# Fitting a minibinder to a hemin receptor

How does a small protein cover a patch of oily side chains with charged ones scattered beside it? Nonpolar groups gain from burial only if their shapes fit, while polar groups need partners to replace the water they lose. That is the problem at this largely helical site on a hemin receptor from a Verrucomicrobiae bacterium.

The target: MIATELGVEPPDSEQVKLVKTCWKTLAGRRAEMVRCFYGRLFELEPSLKGSLFRDTDMEQQGKKLEDTLSFVVKGLDHFEFLVPAVGHLGQRHLEYGVKDGHYELLREALLDALRSTLGDGFGVPESGAWGATYDFLAAIMKQGPSAPARTVPGIDG

The starting design, a 66-residue minibinder: SKIIFRLVPILYEAFFPSSYGMDPKTFKRDIREAKREVKEYLRSGDFSEEEREFLRDLLELLDRLE

Structure prediction before any mutation:
């Protein structure tokens, strides 16, 4: 499987269906879910509001997350666009100050926001599907935006 | 292909403010480069209409993030 080089399997086809159904059900309430996400994040780690997010326009930040999640959820069927360069992924070194603890806080806040907004529509299968989707996205984020994953065409002639 | 590299800064910016772990000038440059690549895929690629819609959605997202 292409995604095994990330160390995290992408969500399977049934999990993708659950994620898409949840997202469709949230139509009209996605901004609410995102506000809940950031509210929960700051409950879990209050220092983030005064540090990382200190001068952040949270309405604009929320729109970024909503738009990005909509794109990701819509595109989950097209693994070739999300995990294309498996052959060189085995050696990526990230020098960012982002800690694993931040990714765990995001995971908990996201699942809590979805549960709060979807209510009875968010049971164990939905939580598992979103958890798998998040873990896949987190693995991608840990690759680093400046990683030296240049495709080197044509050296072999 | 190289599309996953273009997703890394996008996903990062979705959860964290733009300056948290990346130089803003480098991020903006990377977004512009990603836009050029996506436009080339749309121009010269042999994709289904669904895949073209995905690429157009990506281009629109990149515009919003720039």
């Amino acid at each position: 499987m292409i995604a095994t080089e990330l160390g995290v399997e992408p969500p399977d086809s049934e999990q993708v269906k659950l994620v898409k159904t949840c997202w469709k059900t949230l139509a009209g309430r996605r901004a609410e879910m995102v506000r809940c996400f950031y509210g929960r994040l700051f409950e879990l780690e209050p220092s983030l509001k005064g540090s990382l997010f200190r001068d952040t326009d949270m309405e604009q930040q929320g729109k970024k997350l909503e738009d990005t999640l909509s794109f990701v959820v819509k595109g989950l069927d097209h693994f070739e666009f999300l995990v294309p360069a498996v052959g060189h992924l085995g050696q990526r070194h990230l020098e960012y100050g982002v800690k694993d603890g931040h990714y765990e806080l995001l995971r908990e806040a996201l699942l809590d926001a979805l549960r709060s907004t979807l209510g009875d529509g968010f049971g164990v299968p939905e939580s598992g599907a979103w958890g798998a989707t998040y873990d896949f996205l987190a693995a991608i984020m840990k690759q680093g935006p400046s990683a030296p994953a240049r495709t080197v065409p044509g050296i072999d002639g | 292909s190289k599309i996953i590299f273009r997703l890394v800064p996008i996903l990062y910016e979705a959860f964290f403010p733009s300056s948290y772990g990346m130089d803003p000038k480098t991020f903006k440059r990377d977004i512009r480069e990603a836009k050029r690549e996506v436009k080339e895929y749309l121009r010269s690629g042999d994709f289904s209409e669904e895949e073209r819609e995905f690429l157009r959605d990506l281009l629109e997202l990149l515009d919003r993030l720039e």

Every structure and outcome here is a computer's prediction of the interface, and none is a laboratory measurement. A script chooses the substitutions, and each mutant is built from and compared with the incumbent, the best design so far. Substitutions are always in the binder, and target residues are identified as such.

## Helix 1 and its neighboring contacts

The first mutant combines E13H and L58F. E13, in helix 1, forms a salt bridge with target K64 and a backbone hydrogen bond to target Q61, while L58, in helix 3, rests on target F71. The mutant is predicted to perform better and becomes the incumbent. H13 keeps only the backbone bond, so the salt bridge looks dispensable. F58 stays on target F71, where a second aromatic ring may fit well, though either substitution could supply the gain.

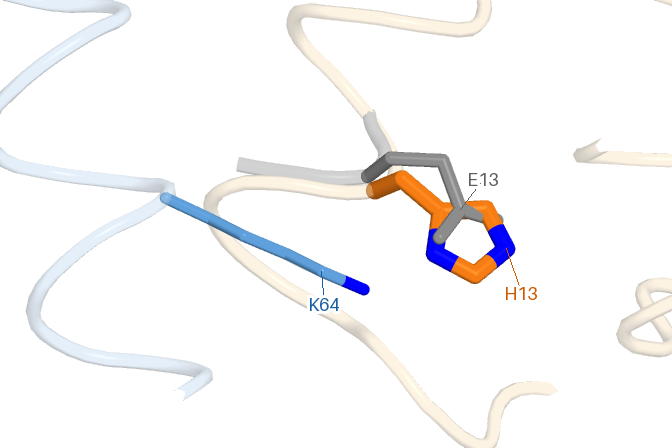
E13H near target K64, with the old side chain in gray, the new one in orange and target residues in blue. Throughout, dashed lines are the polar contacts of just the one model drawn; the text counts only contacts that most of the models share.

Next come I4V and F15Y, both in helix 1. I4 touches target F81 and L82, and F15 sits among target F37, L65, L106 and M141. The computed verdict is strongly destabilizing for binding, so the incumbent stays. The binder shifts, V4 loses steady contact, and Y15 retains only target L106. Tyrosine's hydroxyl may be hard to accommodate in such a nonpolar pocket, although I4V could contribute.

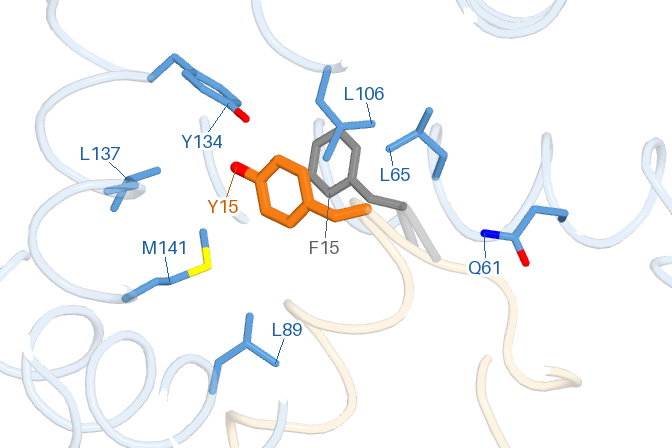
F15Y among target residues including L65, L106, Y134 and M141.

F16L and Y20H alter the loop after helix 1. F16 contacts target L52, V98, H102, Y103 and L106, while Y20 touches target G97 and bonds backbone to backbone with target Y96. Predicted binding drops, and the pair is discarded. In a shifted pose, L16 lies against target F53 and V98, and H20 moves to target L52. Losing the loop's backbone bond may be part of the cost.

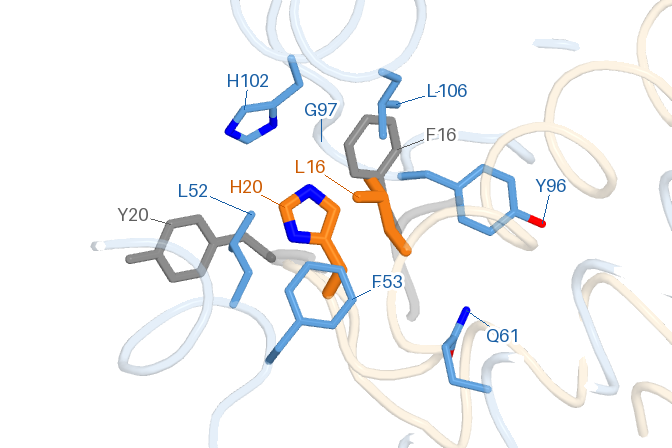
F16L and Y20H with target residues including L52, F53, Y96 and L106.

L11Y comes with S19D. L11 nestles against target L137, I140 and M141, and loop residue S19 hydrogen-bonds to the backbone of target Y96. The pair weakens modelled binding and is set aside. Y11 merely grazes target Y134, and D19 has no steady partner. Tyrosine is probably too bulky for leucine's place, but the lost hydrogen bond could also matter.

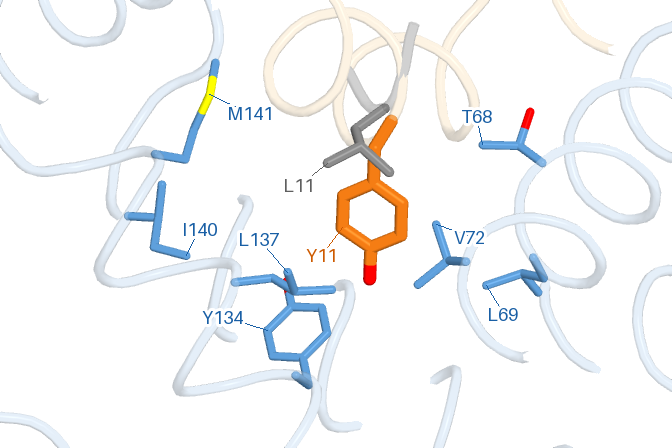
L11Y near target Y134, L137, I140 and M141.

Another mutant pairs S18G with L61V. S18 touches target L52 and F53 and hydrogen-bonds with target L52, R54 and T56. L61, in helix 3, spans target D67, T68 and F71. Expected affinity decreases, leaving the incumbent in place. G18 makes no steady contact, and V61 reaches only target F71. Glycine may loosen the loop, while valine seems too short to cover what leucine does.

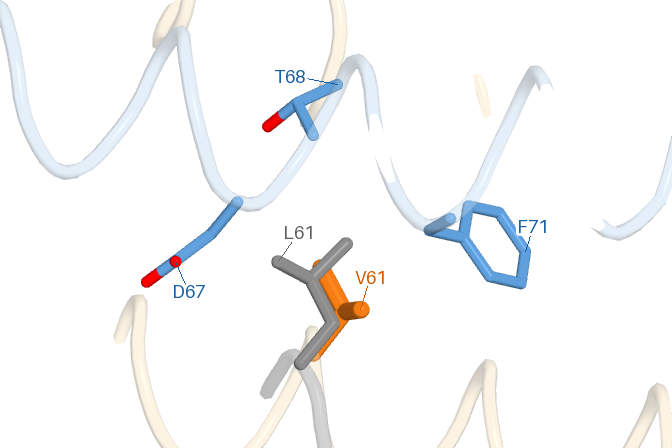
L61V beside target D67, T68 and F71.

I4V returns, now with A14T. I4 lies on target F81 and L82. A14 sits against target L65 and T68, its backbone bonding to target Y38 and Q61. This mutant is predicted to perform on par with the incumbent, which stays. V4 touches target L82, V83 and L89, and T14 trades the bond to target Y38 for one to target T68. Valine's apparent tolerance here points to F15Y as the main cause of the earlier loss.

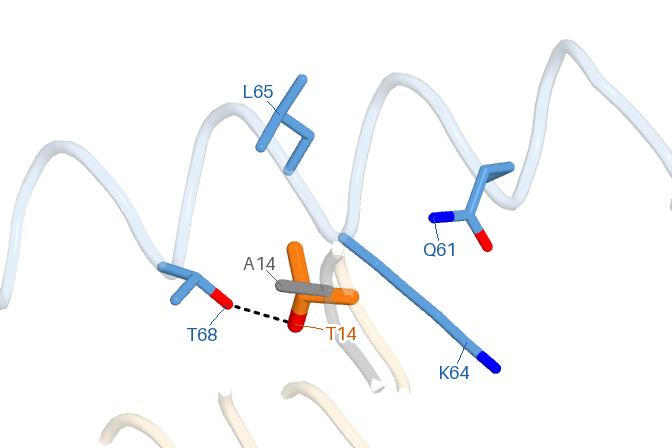
A14T with target Q61, K64, L65 and T68.

## The loop and the surrounding helices

F16R is tried with F54M. F16 occupies the patch around target L52, V98 and L106, and F54, in helix 3, covers target F71, G75, F81 and L82. The modelled effect on binding is severely destabilizing, and neither is kept. The pose moves, with R16 holding only target V98 and a backbone bond to target Q61. M54 gains target H78 but leaves target F71 and F81. A charge probably suits the loop's greasy patch poorly, and the lost aromatic packing may add to the damage.

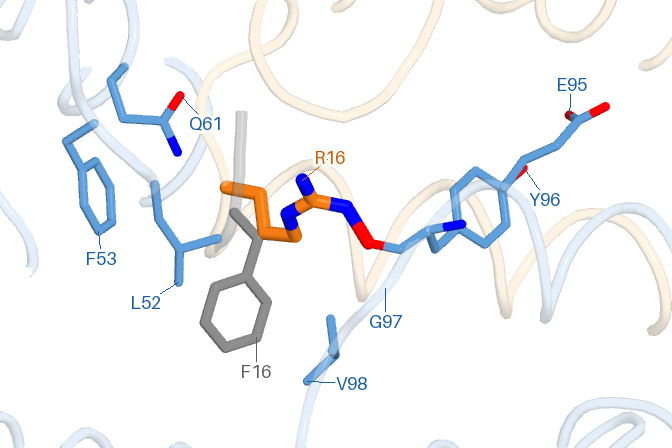
F16R with target residues including L52, F53, Q61 and V98.

I4R and P17A replace the isoleucine on target F81 and L82 and a loop proline on target F53, T56 and Q61. Computed binding falls, so the incumbent stands. Neither new side chain finds a steady partner, and the binder settles differently. Arginine is likely a poor match for the nonpolar surface, while alanine lacks proline's rigid ring.

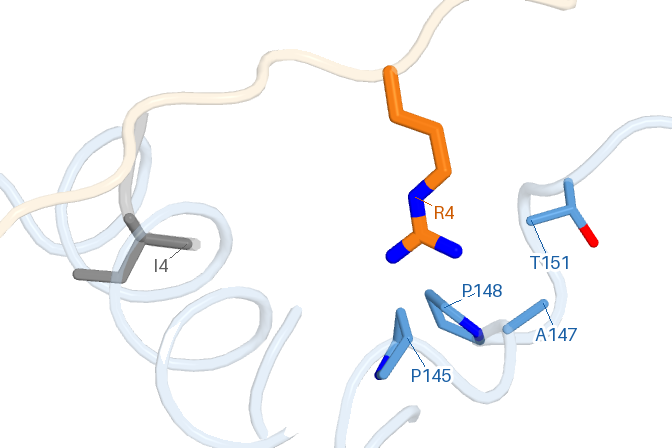
I4R, with the old binder laid onto the new pose, near target P145, A147, P148 and T151.

D30Q changes a helix 2 residue that forms a salt bridge with target R92, and F47I changes a loop residue resting on target F81. Together they strengthen predicted binding, and both carry forward. Neither Q30 nor I47 touches the target steadily. Binder V8 picks up target G144, but the contacts do not really explain the gain.

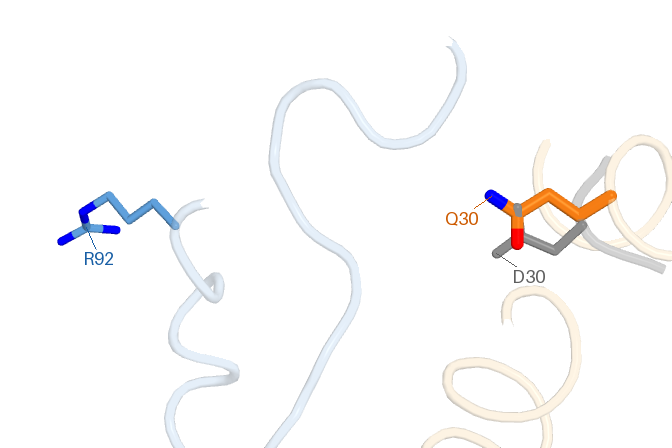
D30Q beside target R92.

I3L arrives with F16I. I3 has no steady contact, while F16 now lies on target L52, V98, Y103 and L106. Modelled affinity increases, making this the incumbent. The pose adjusts: L3 reaches target L82, I16 packs against target L52, F53 and L106, and binder I4 gains a backbone bond with target L82. Position 16 apparently needs no ring. Since leucine there belonged to a losing mutant, either the branching or the accompanying substitution seems to matter.

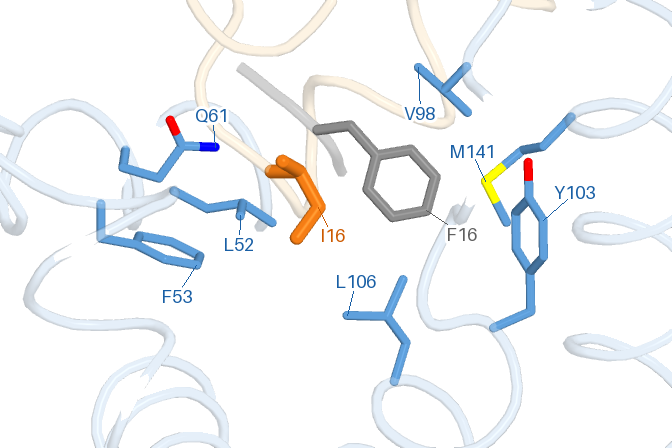
F16I with target residues including L52, F53, V98 and L106.

## Helix 1 and the start of the chain

S1G and L11F alter a serine bonded to the backbone of target F81 and the leucine on target L137, I140 and M141. The mutant is predicted to perform far worse and is dropped. F11 keeps leucine's partners and adds target T68, V72 and F79. However, G1 loses its bond, as does binder I4 with target L82. More contact need not mean a better fit: the ring may displace the helix, though S1G could share the blame.

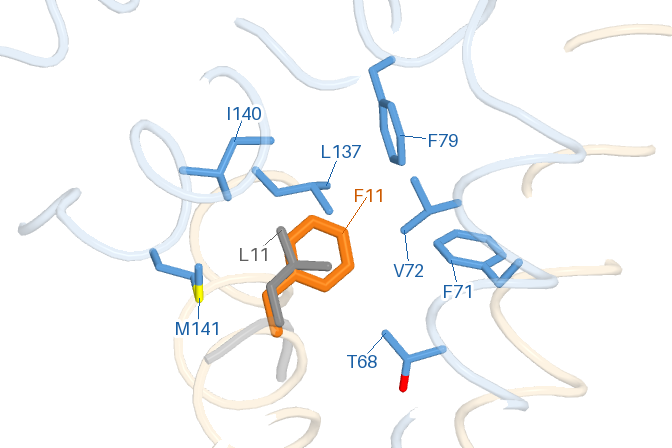
L11F among target residues including T68, V72, F79, L137 and I140.

K2R, F5Y and P24E enter together. K2 only brushes target L82, P84, H88 and R92, F5 lies on target L89 and R92, and P24, in helix 2, has no steady contact. The computed verdict is stabilizing for binding, and all three join the incumbent. Y5 preserves the packing and adds a hydrogen bond to target R92, while R2 and E24 have no steady partners. That bond is a plausible benefit, but no mutant isolates it.

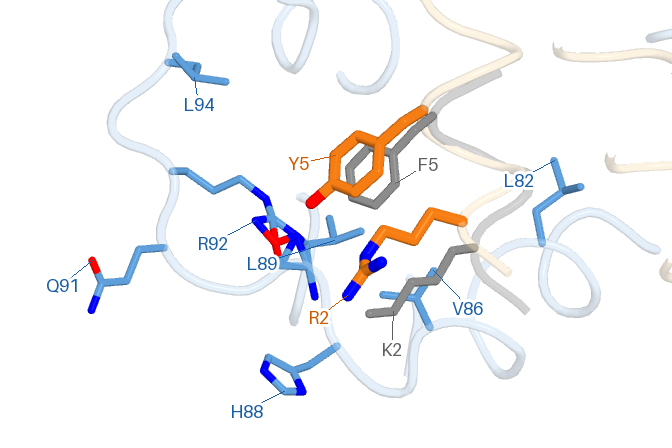
F5Y and K2R near target residues including L82, H88, L89 and R92.

## Helix 3 and helix 1 side by side

F54M reappears, paired with G21A. F54 now contacts target F71, G75, H78, F79, F81 and L82, whereas G21, in the loop, touches nothing steadily. Predicted binding declines, and the incumbent remains. M54 loses target F79 and F81, and A21 just skims target E95. Both methionine mutants lose ground, suggesting that a flat ring suits this aromatic cluster better than a flexible chain.

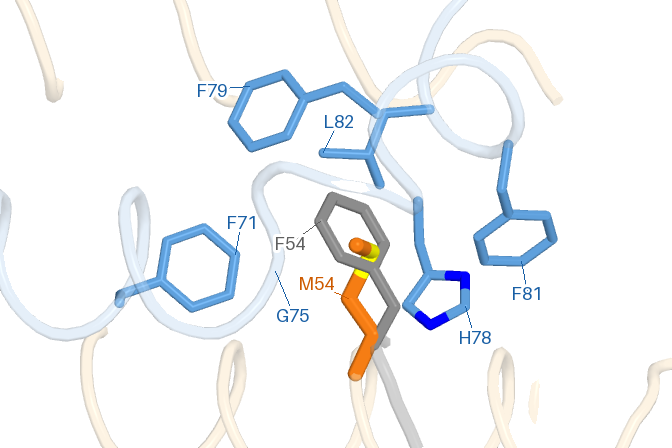
F54M with target F71, G75, H78, F79, F81 and L82.

F15I is combined with R64L. F15 fills the pocket of target F37, L65, L106, Y134 and M141. R64, in helix 3, touches target D67 and sits near the like charge of target K63. The pair sharply weakens expected binding and is rejected. L64 removes the charge and still touches target D67, but I15 no longer reaches target L106, Y134 or M141. The pose shifts, taking binder L11 off its usual partners. Isoleucine probably underfills the pocket.

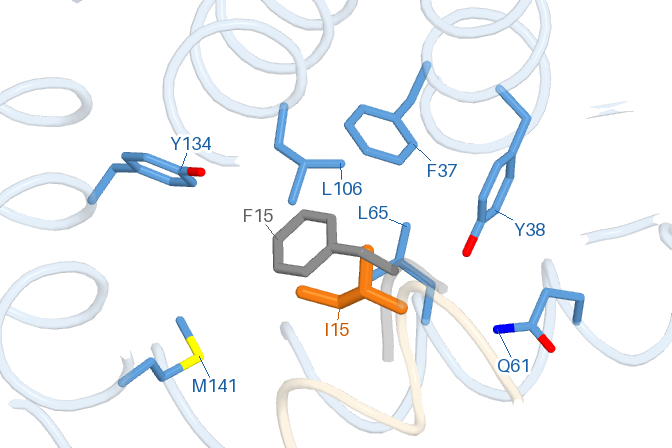
F15I among target residues including F37, L65, L106, Y134 and M141.

I4E, P17V and L61I touch separate parts of the interface. I4 rests on target L82, V83 and I140, P17 on target F53, T56 and Q61, and L61 on target D67, T68 and F71. Predicted affinity decreases steeply, and none is kept. The complex is too uncertain to assign new contacts. A carboxylate on nonpolar surface is one suspect, but the others cannot be cleared.

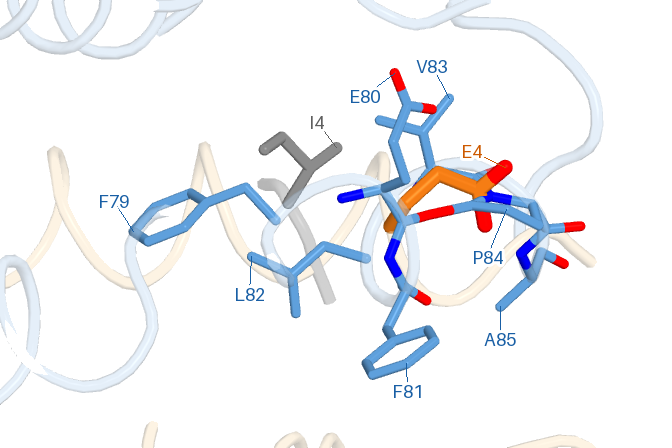
I4E, with the mutant laid onto the earlier design's pose, near target residues including F81, L82 and V83.

L7V and E50S shorten a helix 1 leucine on target F79 and a helix 3 glutamate on target H78 and F81. The mutant is predicted to perform worse, so the incumbent holds. V7 only grazes target F71 and L82, S50 keeps just target H78, and binder I4 and V8 both leave target I140. The shorter side chains likely leave gaps.

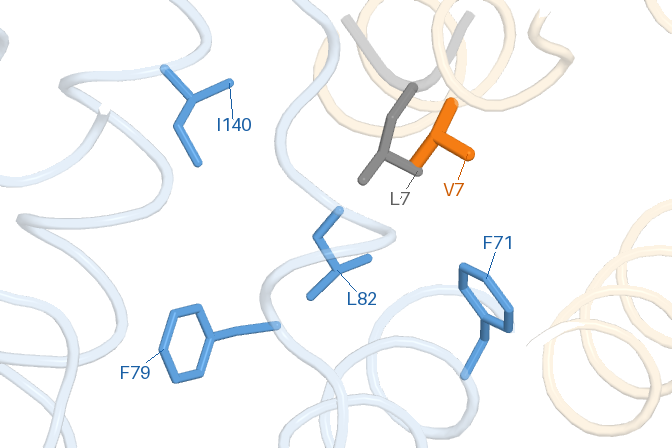
L7V near target F71, F79, L82 and I140.

## The interface as a whole

The best design carries K2R, I3L, F5Y, E13H, F16I, P24E, D30Q, F47I and L58F. It is predicted to bind far better than the start, with a confidently modelled interface.

Its sequence: SRLIYRLVPILYHAFIPSSYGMDEKTFKRQIREAKREVKEYLRSGDISEEEREFLRDFLELLDRLE

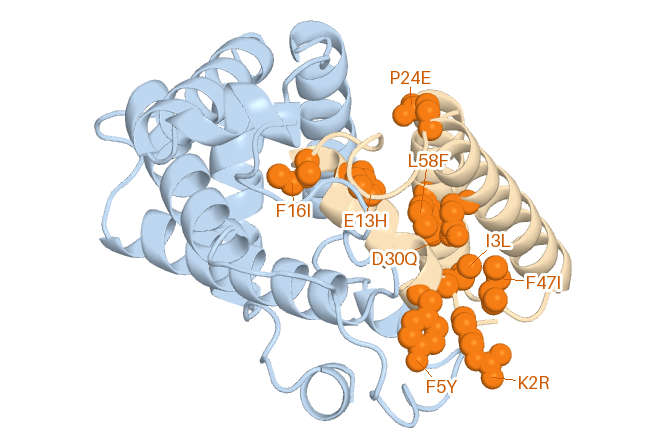
The final complex, with the target in pale blue, the binder in pale orange and side chains that differ from the start as orange spheres.

The predictions favor closely fitted nonpolar side chains, though substitutions made together leave individual contributions uncertain. In helix 1, that means an aliphatic residue at 4 on target L82 and V83, leucine at 7, leucine at 11 on target L137, I140 and M141, and phenylalanine at 15 reaching target F37, L106 and Y134. The loop does well with I16 and P17 against target F53. Helix 3 favors rings at 54 and 58 and leucine at 61, all on target F71.

Polar groups appear to suit places where they find a partner, as binder Y5 does with target R92, yet the original salt bridges at 13 and 30 seem expendable. The predictions argue against charges at 4 or 16, rings at 11, a hydroxyl or smaller side chain at 15, and methionine at 54.